Designing a minibinder against the terminase small subunit from Hyphomicrobiales

The surface covered by this binder lay on helices in the C-terminal part of the terminase small subunit from Hyphomicrobiales. It ran from a pair of glutamates, across a stretch of alanines and valines, to a patch of phenylalanines and leucines. The 72-residue binder laid its helix along this surface, with the first of its three strands alongside.

Target sequence: MHGTVSLTRAAELLTEAGDPVTRSTLSRYVKQHGDALAPSTVGRETVVDYEDLAAHRAENIRLAAKPAPTQKADSSRSEEAAGNLRAQRRLRELELGEREGHLTLRREVEEAAVVAVSSLRNAFSLAVADTSEAIAATVGVEARLIRPHLRAFERKGLEAFIRNLIDHGLLTEAEAAAAE

Starting binder: MTRKEKLTDAFIILGLIAFQFAAQFMDDPDAEIDFKISVVENEDGSVTLTQKNTATKSDGTEETQTVEVTVN

The predicted pose of the binder on its target:
Amino acid sequence: MHGTVSLTRAAELLTEAGDPVTRSTLSRYVKQHGDALAPSTVGRETVVDYEDLAAHRAENIRLAAKPAPTQKADSSRSEEAAGNLRAQRRLRELELGEREGHLTLRREVEEAAVVAVSSLRNAFSLAVADTSEAIAATVGVEARLIRPHLRAFERKGLEAFIRNLIDHGLLTEAEAAAAE
Amino acid sequence: MTRKEKLTDAFIILGLIAFQFAAQFMDDPDAEIDFKISVVENEDGSVTLTQKNTATKSDGTEETQTVEVTVN
């Protein structure tokens, strides 16, 4: 559980989660985005909601990757003359590559989600079956009396995860059903 | 490993983390559990998956866990 954490702890957690960042970088970041992150002070430490910080960084990093409006200045005199036609071709090629890259990523994400769901469902289905039999044998009851409780446990986490993939457009109902 | 294979591993890890998070609240049948995943392509071509796991317990308090995985 993370919740409200210090900047030092937040840097550790973000780095462990795959977003390498130092405390000093986070301090500047939180200062720049204080209206969205609502940092507060506990004792001598600045604290922030880790969830809000991580979500904000994901959105902010994405926005920073977008082309800046200053590319309009690139239609300057230096692109004129014999080089203008080549520059127009390069811009077209970059635009096509970017669009193809988005389609490729979306396809990759969907395919990865299908394989991951299939793998998780198979692993947990086998685990429920094996554990139901093991418990039943140990306590001297029929496995059919144990299995519904282990299915309820599985549903609490795994099926909720899959439902949220569907709800957020990372997986379709058909793909989730086929992954079984 | 290909990027698709790395993404598959990342989704499996996130799924296991979501399961572990939800399991913490097994004894609170009224708890509401939510998982949100966003996918962002970074400027350098890497892809970051961010998962926010939220439990609203029966007494109304919230517990939140955020996990981020970046794939190159």
């Amino acid at each position: 559980m993370h919740g409200t954490v210090s900047l030092t702890r937040a840097a550790e957690l973000l780095t462990e989660a795959g977003d390498p960042v130092t405390r000093s970088t986070l301090s500047r970041y939180v200062k720049q985005h204080g209206d969205a992150l609502a940092p507060s002070t506990v004792g001598r430490e600045t604290v922030v909601d880790y969830e809000d910080l991580a979500a904000h960084r994901a959105e902010n990093i994405r926005l920073a990757a977008k082309p800046a409006p200053t590319q309009k200045a690139d239609s300057s005199r230096s692109e004129e003359a014999a080089g203008n036609l080549r520059a127009q071709r390069r811009l077209r090629e970059l635009e096509l590559g970017e669009r193809e890259g988005h389609l490729t990523l979306r396809r990759e994400v969907e395919e990865a989600a299908v394989v991951a769901v299939s793998s998780l469902r198979n692993a947990f289905s086998l685990a429920v079956a094996d554990t139901s039999e093991a418990i039943a044998a140990t306590v001297g009851v029929e496995a059919r009396l144990i299995r519904p409780h282990l299915r309820a446990f599985e549903r609490k986490g795994l099926e909720a995860f899959i439902r949220n993939l569907i709800d957020h457009g990372l997986l379709t109902e058909a793909e989730a059903a086929a992954a079984e | 490993m290909t990027r698709k294979e790395k993404l598959t591993d990342a989704f499996i890890i996130l799924g296991l983390i979501a399961f572990q998070f939800a399991a913490q609240f097994m004894d609170d049948p009224d708890a509401e559990i939510d998982f949100k995943i966003s996918v962002v392509e970074n400027e350098d071509g890497s892809v970051t998956l961010t998962q926010k796991n939220t439990a609203t317990k029966s007494d109304g308090t919230e517990e939140t866990q955020t996990v981020e995985v970046t794939v190159n």

All structures and effects described here were computed, and none was measured. Each variant was made from the best design at that point, the current lead, and compared with it. Replacements always refer to the binder.

Variant 1. Ala23Pro changed a residue near the end of the binder's helix that rested against target Phe153. In the prediction, it appeared to impair binding. The proline still met Phe153, and binder Phe11 picked up target Leu170, but binder Ala18 lost target Phe161. Proline lacks the amide hydrogen that a helix needs, so it may have distorted this end.

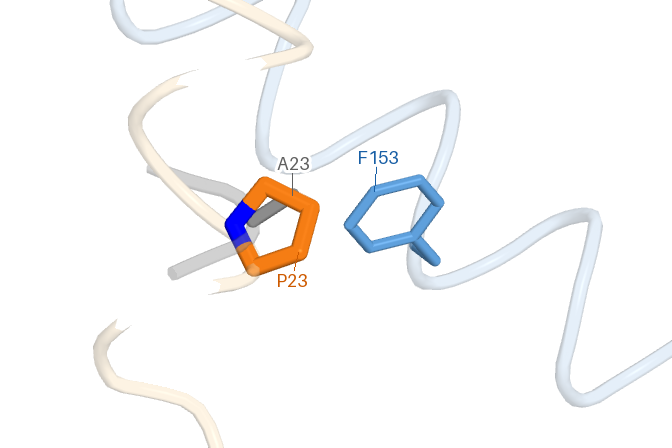
Ala23Pro beside target Phe153, with the old side chain gray, the new one orange and target residues blue, as in all the close-ups. Only one of the repeated predictions is pictured each time, with dashes for its possible hydrogen bonds; the discussion ignores those that don't recur across predictions.

Variant 2. Arg3His+Asp34Asn replaced a helix arginine that formed a salt bridge with target Glu108, and a first-strand aspartate that grazed target Asn164. By the model's account, this variant should bind far less tightly than the current lead. It could not be placed reliably on the target. Histidine is shorter than arginine and mostly neutral, so loss of the salt bridge was a plausible cause, although the two replacements were not separated.

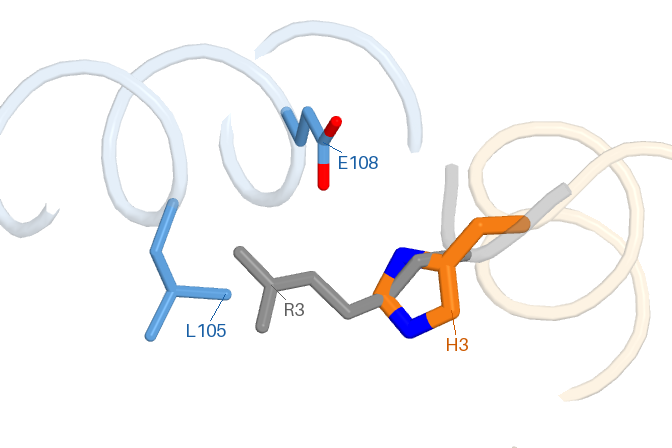
Arg3His with target Leu105 and Glu108.

Variant 3. Thr54Val exchanged a hydroxyl for a methyl on the second strand, at a residue with no persistent target contact. The binder ended up with about the same predicted binding as before. Valine made no lasting contact either, and both β-branched residues suit a strand. The replacement was not kept.

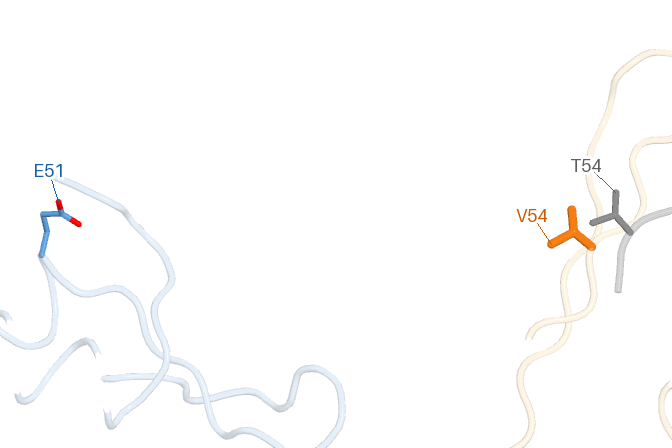
Thr54Val with target Glu51.

Variant 4. Asp9Gln+Thr70Ile altered a helix residue and a third-strand residue, neither in regular contact with the target. Predicted binding improved, and this variant became the current lead. The binder shifted on the target, yet neither new side chain found a stable partner, so the contacts did not explain the gain. Glutamine generally suits a helix better than aspartate, and isoleucine suits a strand, but neither could be credited individually.

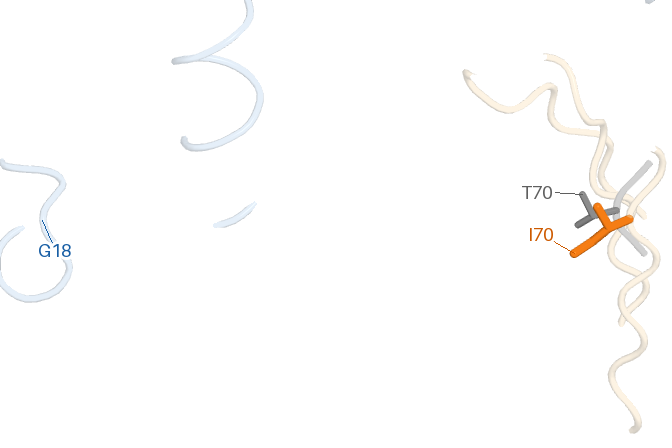
Thr70Ile with target Gly18.

Variant 5. Leu16Glu put an acid in place of a mid-helix leucine that sat against target Leu120 and Phe124. Given this change, the model expected greatly diminished binding. The glutamate only brushed those residues and the binder moved. Binder Ile12 gained target Ser119, but binder Phe11, Leu14 and Ile37 lost target Ala113, Phe161 and Leu165, respectively. A carboxylate is costly to strip of water, and this nonpolar patch probably offered it nothing in return.

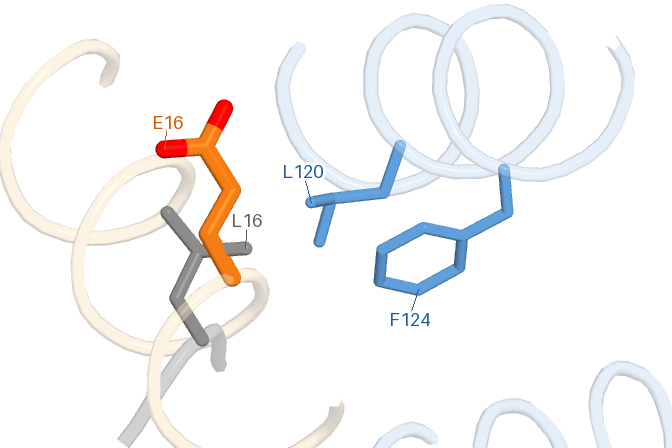
Leu16Glu with target Leu120 and Phe124.

Variant 6. Ile37Met changed a first-strand residue nestled among target Phe161, Leu165 and Leu170. It appeared to weaken binding in the model. Methionine kept those partners, and its backbone added a hydrogen bond to target Asn164, so the contacts alone did not account for the loss. The stiffer, β-branched isoleucine may have supported the strand better.

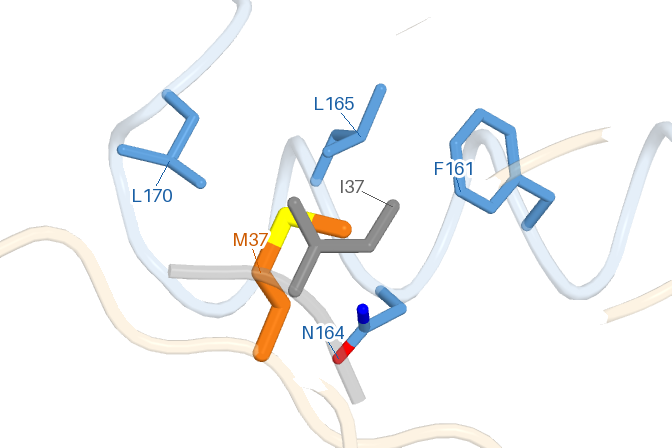
Ile37Met among target Phe161, Asn164, Leu165 and Leu170.

Variant 7. Leu16Met returned to the leucine lying against target Leu120 and Phe124, this time with a nonpolar substitute. The calculation indicated that it should bind less tightly than the current lead. Methionine held Leu120 but not Phe124, while binder Leu14 lost target Phe161 and binder Ile12 gained target Ser119. Taken with the larger penalty for glutamate, this suggested that the site preferred both leucine's hydrophobicity and its branched shape.

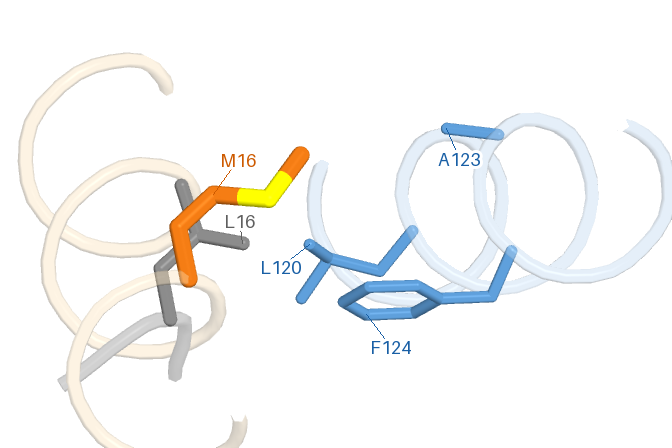
Leu16Met with target Leu120, Ala123 and Phe124.

Variant 8. Arg3Phe, made on its own, replaced the arginine paired with target Glu108. Predicted binding ended up far worse, and the model found no dependable arrangement for the complex. An aromatic ring cannot form a salt bridge. Together with the histidine variant, this pointed to a need for a long, positively charged side chain here.

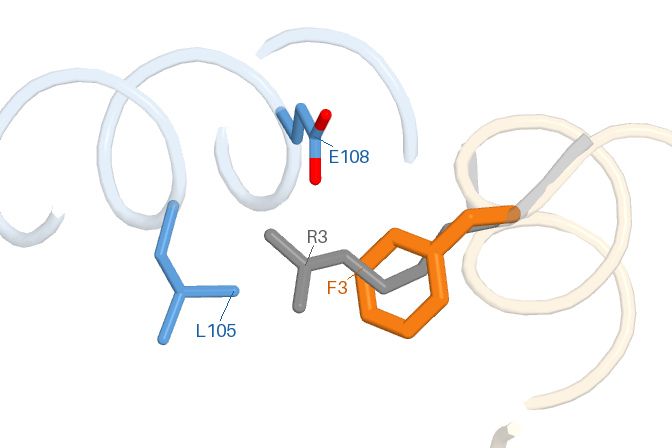
Arg3Phe near target Leu105 and Glu108, with the variant superimposed on the earlier design's pose.

Variant 9. Gly15Ser added a small side chain in mid-helix, where the glycine lay in faint contact with target Leu120 and Phe161. Binding, as modelled, was severely impaired, and the binder's position became uncertain. Glycine's sparse contacts may have concealed its role: having no side chain probably let the helix approach the target closely, leaving too little room even for serine.

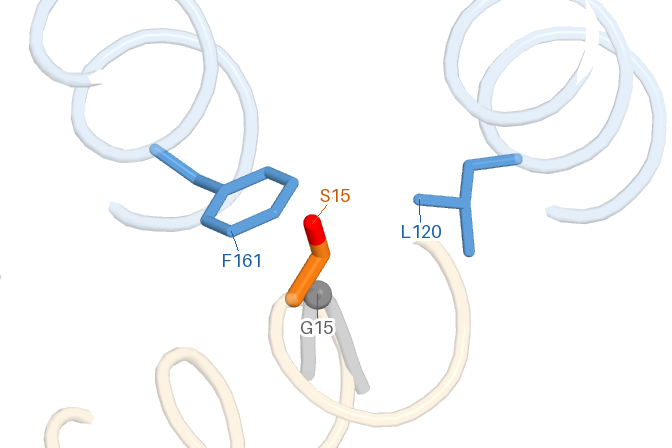
Gly15Ser near target Leu120 and Phe161, with the variant overlaid on the earlier design's pose.

Variant 10. Phe19Met replaced a helix aromatic that touched target Phe124, Phe153, Glu154 and Gly157. With this change the model expected improved binding, and the variant became the current lead. Methionine gave up Glu154, kept the others and reached target Leu158. Elsewhere, binder Leu7 gained target Val109, binder Asp34 hydrogen-bonded to target Gln32, and binder Lys36 met target His33. A flexible nonpolar chain probably settled between the target's rings more easily than another rigid ring did.

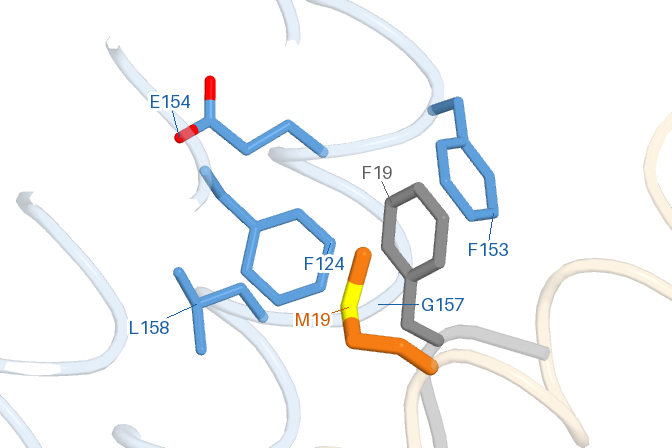
Phe19Met among target Phe124, Phe153, Glu154, Gly157 and Leu158.

Variant 11. Val39Ile lengthened a first-strand residue in contact with target Leu63 and Leu170. It appeared to have essentially no effect on predicted binding and was not kept. Isoleucine retained Leu170 and traded Leu63 for target Val109, and the contacts with target Gln32 and His33 disappeared. The position seemed to accept either β-branched hydrophobic residue.

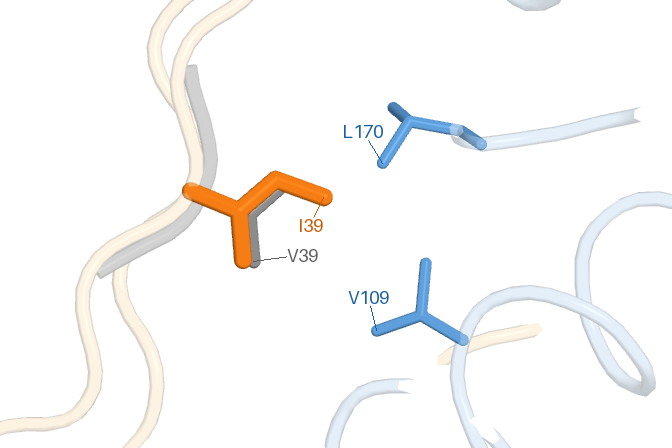
Val39Ile with target Val109 and Leu170, with the previous binder superimposed on the variant's pose.

Variant 12. Thr8Met+Gly15Met enlarged two helix residues: the threonine lying on target Ala112, Val115 and Ala116, and the glycine just within reach of target Leu120 and Phe161. According to the model, this variant should bind much less tightly than the current lead. No well-defined complex emerged. Crowding at position 15 could have been enough, given the serine result, so the effect of Thr8Met remained unknown.

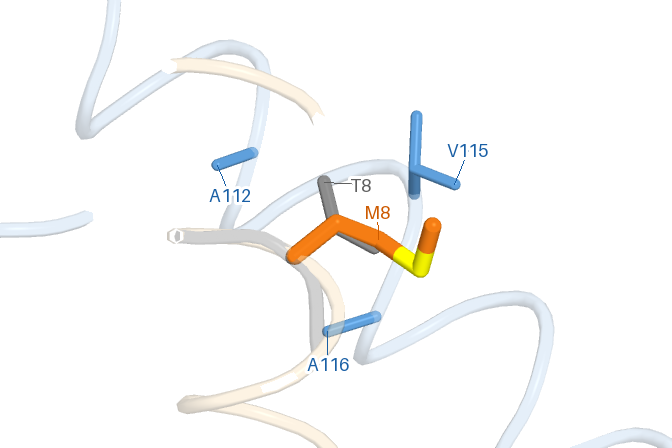
Thr8Met near target Ala112, Val115 and Ala116, with the variant overlaid on the earlier design's pose.

Variant 13. Gly15Leu offered target Leu120 and Phe161 a branched hydrophobic neighbour in place of the glycine that skimmed them. Here the binder ended up with far worse computed binding, and its placement was unreliable. Polar and nonpolar side chains had now both fared badly at this position, which implicated lack of space more than chemistry.

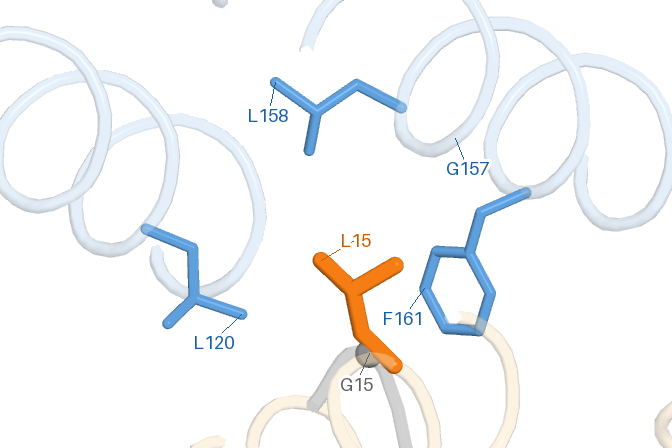
Gly15Leu with target Leu120, Gly157, Leu158 and Phe161.

Variant 14. Ala18Met extended the helix alanine that rested on target Phe161, one turn beyond the glycine. Predicted binding was heavily impaired. Methionine still touched Phe161 and binder Ile12 gained target Ser119, but binder Lys4, Leu7 and Leu14 lost target Ala112, Val109 and Phe161, respectively. The extra bulk may have wedged the helix out of its close fit, with effects reaching back to its first turn.

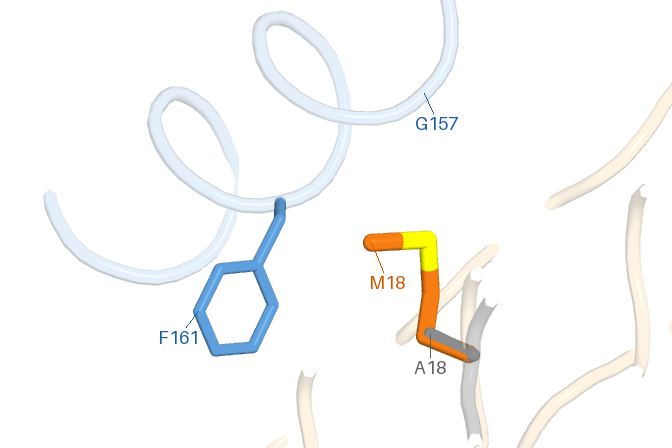
Ala18Met with target Gly157 and Phe161, with the previous binder overlaid on the variant's pose.

Variant 15. Leu7Val shortened an early helix residue that lay against target Glu108 and Val109. Given this replacement, the model expected sharply diminished binding, and it could not settle on a position for the binder. Valine has less reach than leucine and is a poorer helix former, and either could have loosened this end of the interface.

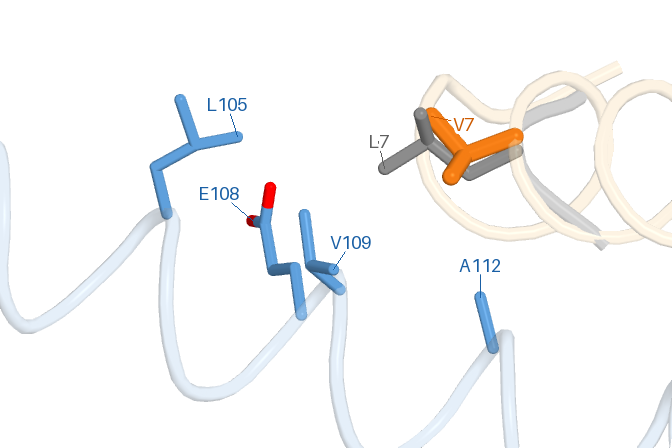
Leu7Val near target Leu105, Glu108, Val109 and Ala112, with the variant superimposed on the earlier design's pose.

Variant 16. Met26Lys changed the loop residue just beyond the helix that leaned on target Phe153. It appeared to impair predicted binding greatly, leaving the docking uncertain. Although lysine is similarly long, its charged tip probably made a poor substitute for methionine's nonpolar cover over the ring.

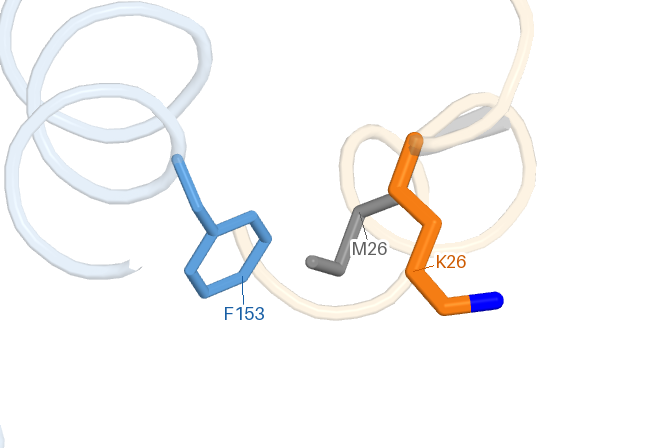
Met26Lys near target Phe153, with the variant overlaid on the earlier design's pose.

Variant 17. Ala22Met enlarged a late helix residue that only grazed target Phe153 and Gly157. The prediction was that it should bind far more tightly than the current lead, and it was kept. Methionine packed against both residues and target Lys156. Binder Ile12 gained target Ser119, binder Met19 reached target Glu154, and the backbone of binder Ile37 hydrogen-bonded to target Asn164. Binder Ala18 lost target Phe161, and the contacts with target Gln32 and His33 lapsed. Unlike position 18, this site apparently had vacant space for a long nonpolar chain to fill.

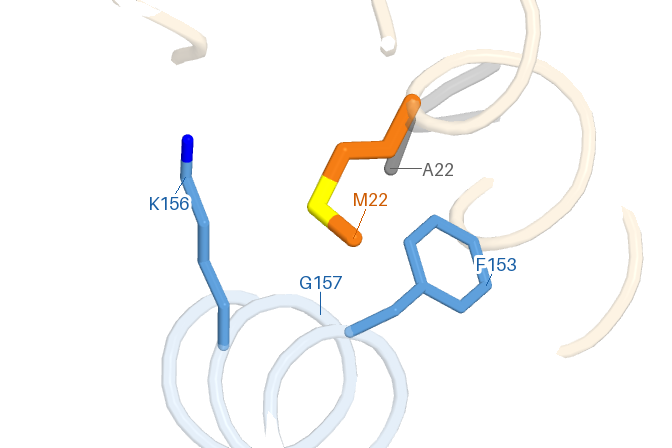
Ala22Met with target Phe153, Lys156 and Gly157.

The best design overall carried Asp9Gln+Phe19Met+Ala22Met+Thr70Ile. Its interface was modelled with confidence, and its predicted binding was far better than that of the starting binder.

Final binder: MTRKEKLTQAFIILGLIAMQFMAQFMDDPDAEIDFKISVVENEDGSVTLTQKNTATKSDGTEETQTVEVIVN

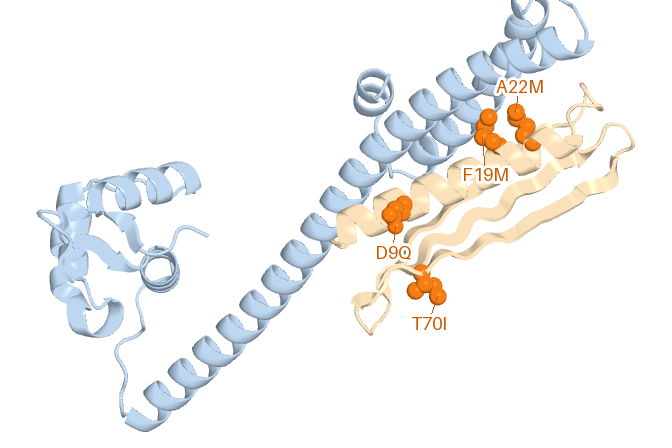
The whole final complex, with the target pale blue, the binder pale orange and the side chains that differ from the start as orange spheres.

For this target, the predictions favored a closely fitting, largely nonpolar helix face with positive charge at its start. That meant binder Arg3 opposite target Glu108, Leu7 reaching target Val109, and Leu16 on target Leu120 and Phe124. The middle of the helix did best kept small, with Gly15 and Ala18 near target Phe161. Toward the far end, flexible methionines at binder positions 19, 22 and 26 suited the surface around target Phe153.

On the first strand, the predictions preferred isoleucine at binder position 37, against target Leu165 and Leu170, and accepted valine or isoleucine at 39. Binder Lys4 paired with target Glu111, and binder Phe11 and Phe35 covered the surfaces around target Ala112 and Phe161, respectively, though none of these binder residues was varied. The modelled results argued against losing the charge at binder position 3, shortening 7, adding any side chain at 15 or bulk at 18, placing glutamate at 16 or lysine at 26, and putting proline at 23.